Mutating a nanobody against a human CUB domain

The target was the CUB domain of human CUB and sushi domain-containing protein 3: CGGTMRGSSGIISSPSFPNEYHNNADCTWTIVAEPGDTISLIFTDFQMEEKYDYLEIEGSEPPTIWLSGMNIPPPIISNKNWLRLHFVTDSNHRYRGFSAPYQGS

The starting nanobody, numbered sequentially rather than by an antibody scheme, was: QVQLVESGGGVVQPGRSLRLSCAASGFTVDDNIMGWYRQAPGKQRELVARIYPYGRYTNYADSVKGRFTISRDNSKNTMYLQMNSLKPEDTAVYYCAAALSDSGIYALNHWGQGTQVTVSS

The predicted pose of the binder on its target:
């Protein structure tokens, strides 16, 4: 799971989405847009065990944020031409995870 | 009111040890992402160590792995950084930080004042 995404748009989803994610997932995605562009990331689904499972996002303001829980987060807009997503889960409860279309502009 | 207060900094010789403390009030240390960051003169603030809720896992900067240990004592609502085998390059102001939820987003929104660590012969 993970990788570098260089297209102008796409979708990042947790492993096995729309089925439940794996215990002990550790996935890293890097979205890279054209220099001068920014990236919007909008969640269409979001479910994970709050405070036990996190989606860490770098490249926005604040520089690092963490998302967890059962509520769809607001859109994330980068202030750089890249975003990095790091999804880490434990071996406890599992949920559907997330799905997040992204678009460079 | 959320407060973070660092202590334990000082001047030490290379190879020695220090333990930093971050006393927290206004929230529970065990329930939140917390970390130690440092800033040397002329450099950007960098991650040193991070600890996740309930002690499940930790992250360390490569430069400190095997030498530094992050921990917490929930009975004292305090986070620690044990720094062993200190090197001159560890000289910096060390900050503790906490990521408390704001509308479902966690961000490092609370910082201490910092404590100076100087490693010199």
């Amino acid at each position: 799971c993970g990788g570098t995404m260089r297209g102008s748009s796409g979708i990042i989803s947790s492993p096995s989405f729309p089925n439940e994610y794996h215990n002990n997932a550790d996935c890293t995605w890097t979205i890279v847009a054209e220099p001068g562009d920014t990236i919007s990331l909008i969640f269409t689904d979001f479910q994970m065990e709050e405070k036990y499972d996190y989606l860490e996002i770098e490249g926005s303001e604040p520089p690092t944020i963490w998302l967890s829980g059962m509520n769809i987060p607001p859109p994330i807009i980068s202030n750089k031409n890249w975003l990095r997503l790091h999804f880490v889960t434990d071996s406890n409860h599992r949920y559907r995870g997330f799905s997040a279309p992204y678009q460079g502009s | 009111q959320v407060q973070l207060v660092e202590s334990g900094g000082g001047v030490v010789q290379p190879g020695r040890s220090l333990r930093l403390s971050c006393a927290a009030s206004g929230f529970t240390v065990d329930d939140n992402i917390m970390g130690w960051y440092r800033q040397a003169p002329g450099k950007q603030r960098e991650l040193v160590a991070r600890i996740y809720p309930y002690g499940r896992y930790t992250n360390y900067a490569d430069s400190v792995k095997g030498r530094f240990t992050i921990s917490r004592d929930n009975s004292k609502n305090t986070m620690y950084l044990q720094m062993n085998s200190l090197k001159p390059e560890d000289t910096a102001v060390y900050y503790c930080a906490a990521a408390l939820s704001d509308s479902g987003i966690y961000a490092l929104n609370h910082w201490g004042q910092g404590t100076q660590v100087t490693v010199s012969s």

All structures and outcomes here were predicted by computation, and none was tested experimentally.

Once Y106->M was introduced in CDR3, the nanobody was predicted to bind about as tightly as before. The tyrosine's hydrogen bond to target E50 and contact with K51 disappeared, but methionine still lay against target Y54 and W66, reached L67, and kept the main-chain hydrogen bond with W66. Those interactions apparently sufficed. The starting design remained the baseline.

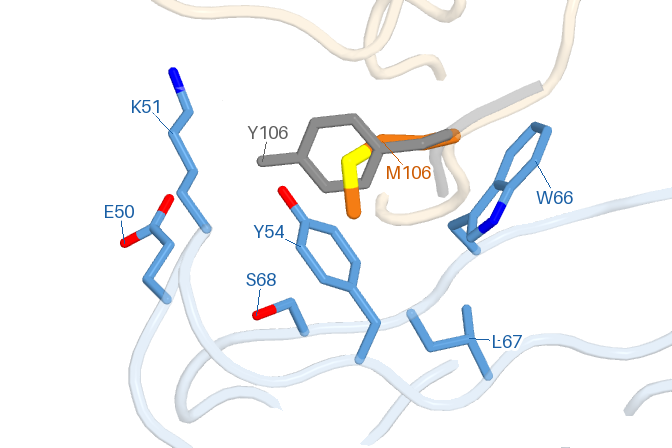
Y106->M near target E50, Y54, W66 and L67, with the old side chain gray, the new one orange and target residues blue. Here and below, any dashes link polar atoms that lie close in one sampled model; only those that persist from model to model count as bonds in the text.

With Y54->L in place in CDR2, modelled binding was much the same. Leucine rested on target Y52, as the ring had. Elsewhere, binder D31 traded its hydrogen bond to target K51 for a salt bridge, and binder Y57 gained contacts while Y106 lost some. The mutation was not kept.

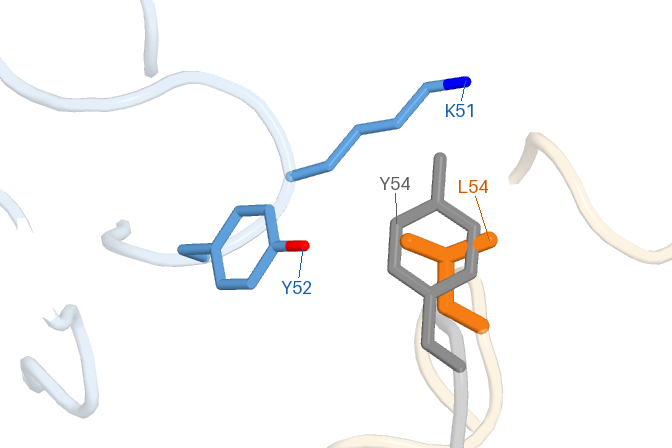
Y54->L beside target K51 and Y52.

For the R56->Y/G104->Y variant, predicted affinity declined sharply. In CDR2, arginine had leaned on target Y52 and hydrogen-bonded to its backbone, whereas tyrosine met target D90. In CDR3, the new Y104 reached target N71, P73 and P74 and made a main-chain bond with S68. Losing the arginine may have outweighed these gains, though the step did not separate the mutations.

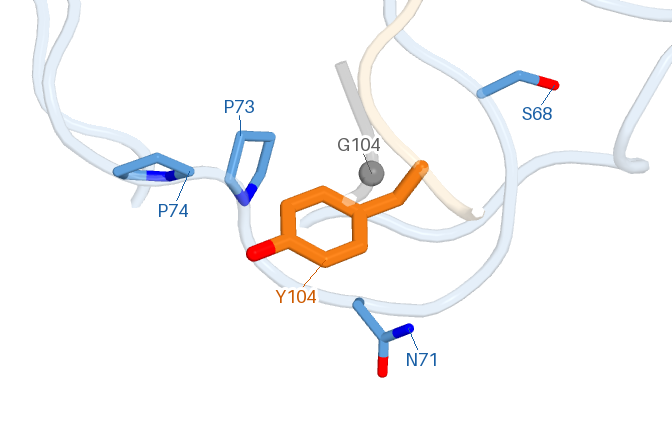
G104->Y near target S68, N71, P73 and P74.

The Y57->R variant was expected to bind more tightly than the baseline, and replaced it. Both side chains at this CDR2 position lay against target V88, and binder Y106 lost its contact with target K51, so the contacts offered no clear explanation. A positive charge may have suited the nearby acidic target residue D90.

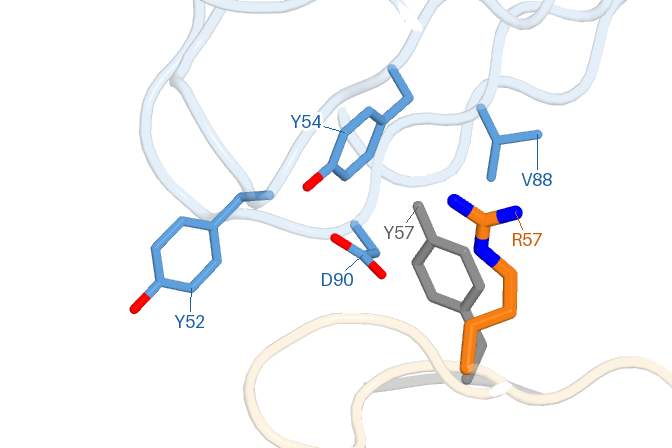
Y57->R among target Y52, Y54, V88 and D90.

Swapped into the new baseline, I33->Y severely impaired predicted binding. This CDR1 isoleucine had sat against two aromatic residues on the target's strands, Y54 and W66. Tyrosine kept W66 and hydrogen-bonded to target E56, but both it and binder P53 lost touch with target Y54. The ring was probably a poor fit for the space.

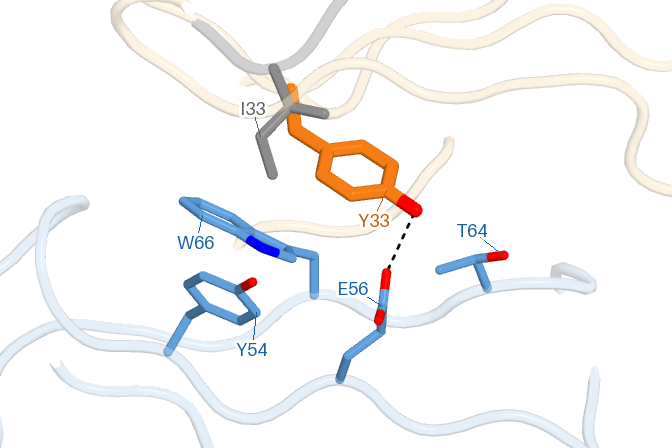
I33->Y beside target Y54, E56 and W66.

Once I33->V/R50->L was introduced, the nanobody became a weaker binder in the prediction. Valine still touched target Y54 and W66, and the CDR2 leucine still touched W66, but the arginine's salt bridge to target E56 was gone. That loss seemed the likelier cause, although the smaller valine could have contributed.

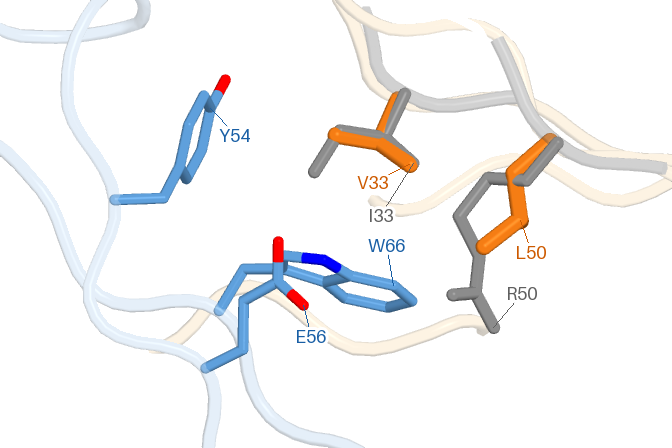
I33->V/R50->L facing target Y54, E56 and W66.

With I33->P in place, computed binding was far worse. Proline retained the contact with target Y54 but not W66. Like tyrosine, it held only one of the two rings, suggesting that this position needed to span both. Proline may also have strained the binder's backbone.

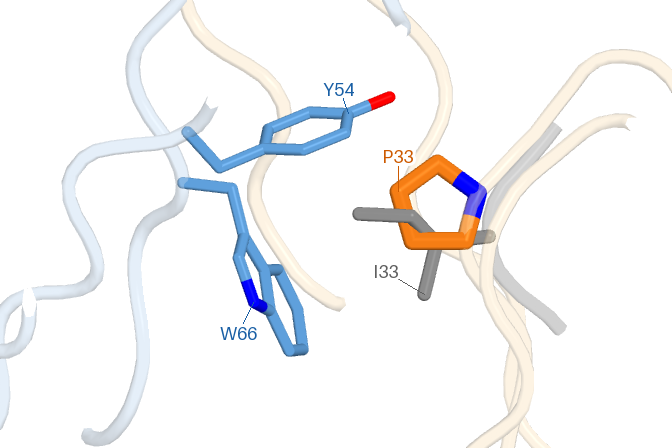
I33->P next to target Y54 and W66.

For the Y54->R variant, predicted affinity declined. The binder's tyrosine had rested against target Y52, which arginine only grazed, and neighbouring binder P53 came away from target K51. Since leucine had been tolerated here, the position appeared to prefer a hydrophobic surface, and a positive charge near that lysine may have been unwelcome.

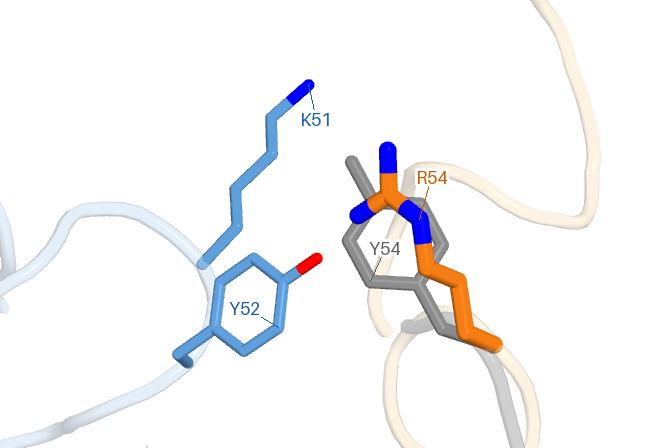
Y54->R near target K51 and Y52.

The G104->L variant was expected to bind about as well as the baseline. Glycine had made only glancing contact, whereas leucine reached target N71 and P74. There seemed to be room for a side chain beside this target loop, but filling it brought no clear benefit, and glycine stayed.

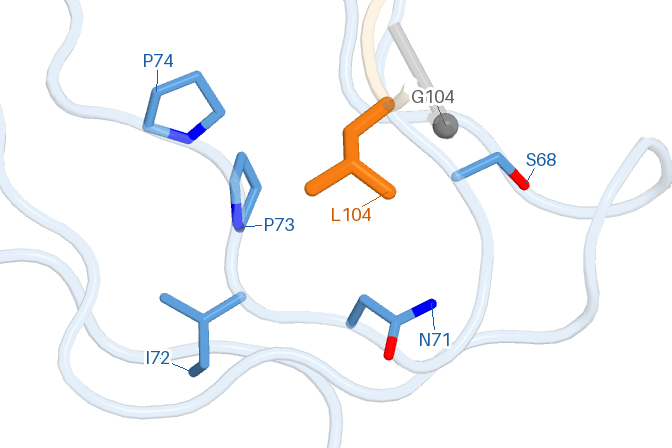
G104->L alongside target S68, N71 and P74.

Placed in the baseline, Y52->Q/A99->L greatly impaired predicted binding. Binder Y52 in CDR2 had contacted target Y54 and hydrogen-bonded to W66, while A99 in CDR3 sat against the same tryptophan. The mutant could not be positioned reliably, so its contacts were unknown. Removing a ring or crowding the tryptophan could each have been responsible.

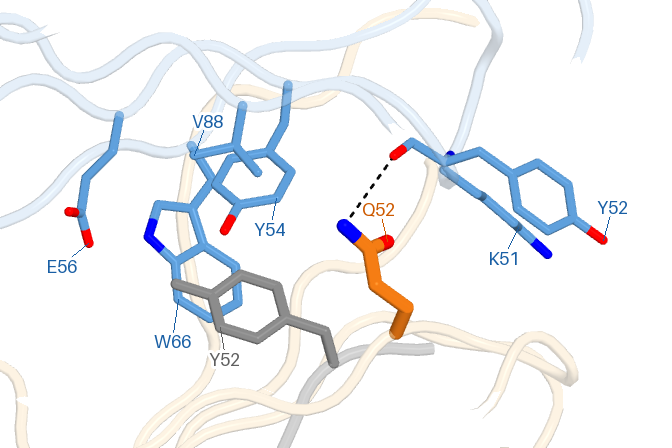
Binder Y52->Q with target Y54, E56 and W66.

Once S103->G/I105->Y was introduced in CDR3, the nanobody was predicted to bind more tightly, and both mutations were carried forward. Serine had lacked a steady partner, but the glycine backbone hydrogen-bonded to target N71. Tyrosine lay on target I65 and L67, where isoleucine had met L67 and P74, and binder S101 gained a hydrogen bond to target E50. A more pliable backbone and a broader side chain may have seated the loop together.

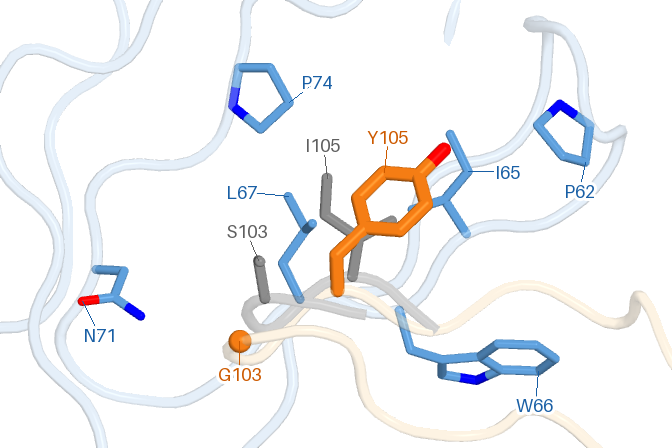
S103->G/I105->Y near target I65, L67, N71 and P74.

With V29->I in place, modelled binding was essentially unchanged, and the baseline stood. Neither residue at this CDR1 position made a lasting contact with the target, so the extra carbon presumably had little to act on.

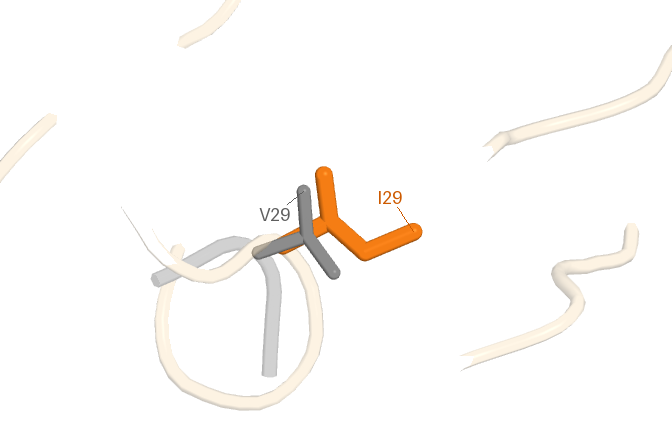
V29->I, with no target residue close enough to be drawn.

For the S101->Q/L108->Y variant, predicted affinity held steady. Glutamine gave up the hydrogen bond to target E50, while tyrosine took over leucine's contact with target W66. Elsewhere in CDR3, G103 and G104 lost their backbone bonds to target N71 and S68, but CDR2 gained contacts, including a salt bridge from R57 to target D90. Gains and losses may have cancelled, and neither mutation was kept.

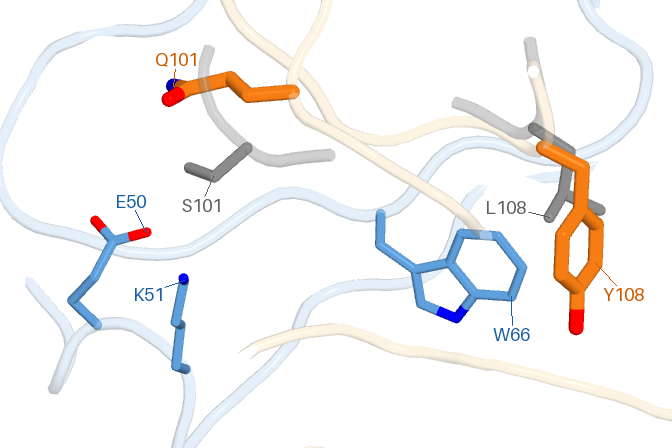
S101->Q/L108->Y with target E50, K51 and W66.

The S101->D variant was expected to bind more tightly, and became the baseline. In place of serine's hydrogen bond to target E50, aspartate formed a salt bridge with target K51. Binder L108 also settled against target T64 and made a main-chain hydrogen bond with it. These gains apparently outweighed the like charge of nearby E50 and the loss of two links, from binder R56 to target D90 and from binder Y106 to E50.

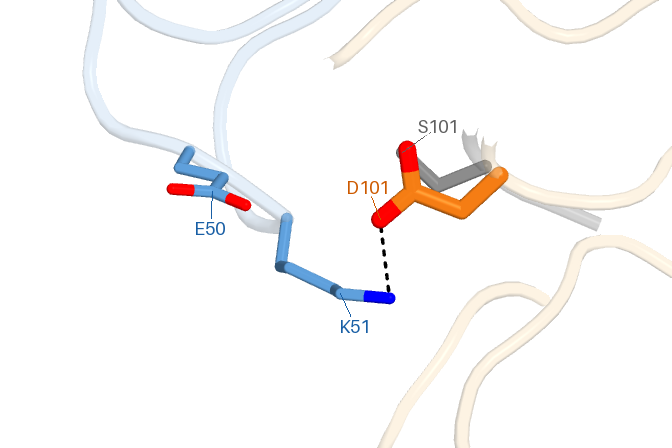
S101->D beside target E50 and K51.

Swapped into that baseline, Y106->W/A107->M strongly impaired computed binding. Tryptophan preserved the tyrosine's contacts with target Y54 and W66 and added K51, and methionine touched target P62 as alanine had. Binder G103 lost its bond to target N71, hinting that the added bulk shifted CDR3, but the contacts did not account for so large a drop.

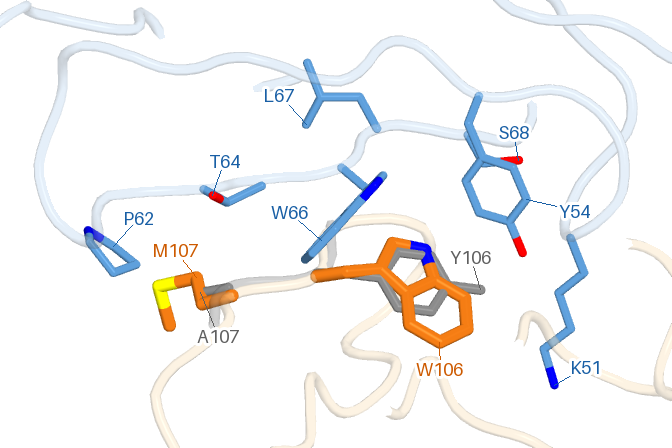
Y106->W/A107->M among target K51, Y54, P62 and W66.

Once Y105->V/A107->W was introduced, predicted binding was neither clearly tighter nor weaker. Valine kept target L67 but gave up the tyrosine's contacts with I65 and P74, while tryptophan extended from target P62 to I65. One residue may have covered surface that the other vacated. The baseline was retained.

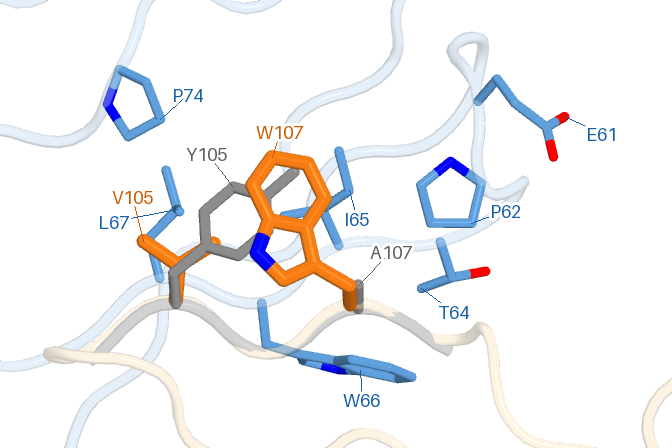
Y105->V/A107->W near target P62, I65, L67 and P74.

With Y54->L/D101->S in place, the nanobody was predicted to bind worse. Leucine only brushed target K51, against which the tyrosine had rested in this baseline. Serine exchanged the K51 salt bridge for a hydrogen bond to target E50, and binder L108 lost its packing against target T64. A new salt bridge from binder D31 to K51 evidently did not compensate. Since Y54->L had been neutral in the starting design, undoing the aspartate was the likelier cause.

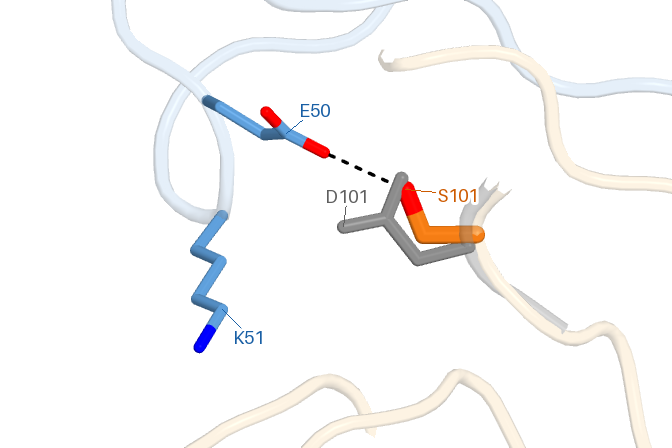
D101->S next to target E50 and K51.

The best design was therefore Y57->R/S101->D/S103->G/I105->Y, which had a confidently modelled interface and was predicted to bind far better than the start: QVQLVESGGGVVQPGRSLRLSCAASGFTVDDNIMGWYRQAPGKQRELVARIYPYGRRTNYADSVKGRFTISRDNSKNTMYLQMNSLKPEDTAVYYCAAALDDGGYYALNHWGQGTQVTVSS

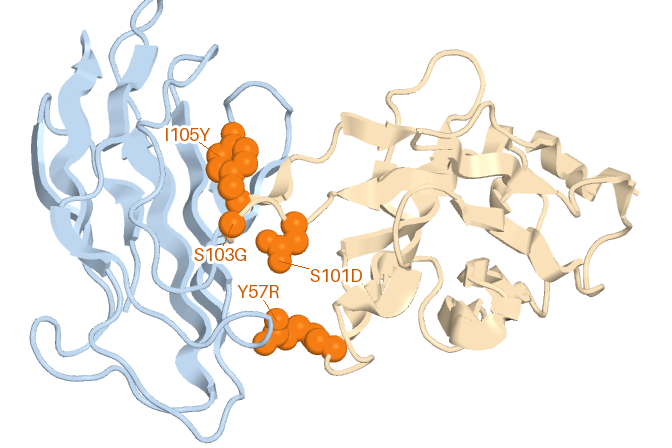
The whole final complex, with the target pale blue, the binder pale orange and side chains that differ from the start as orange spheres.

Overall, the predictions favored a close hydrophobic fit around target Y54 and W66. Binder I33, Y52 and Y106 touched both rings, with A99 and L108 also against the tryptophan. Position 33 appeared to need a branched aliphatic side chain, whereas 106 accepted methionine. Around this core, the models favored complementary charges: binder R50 with target E56, R57 with target D90, and D101 with target K51. They also favored a CDR3 held by backbone hydrogen bonds from G103, G104, Y106 and L108 to target N71, S68, W66 and T64 respectively, with binder Y105 covering target I65, L67 and P74.

The predictions argued against tyrosine or proline at binder position 33 and arginine at 54. Less certainly, because those mutations came in pairs, they argued against replacing binder R50, Y52 or R56, enlarging A99, or adding bulk at 106 and 107 together.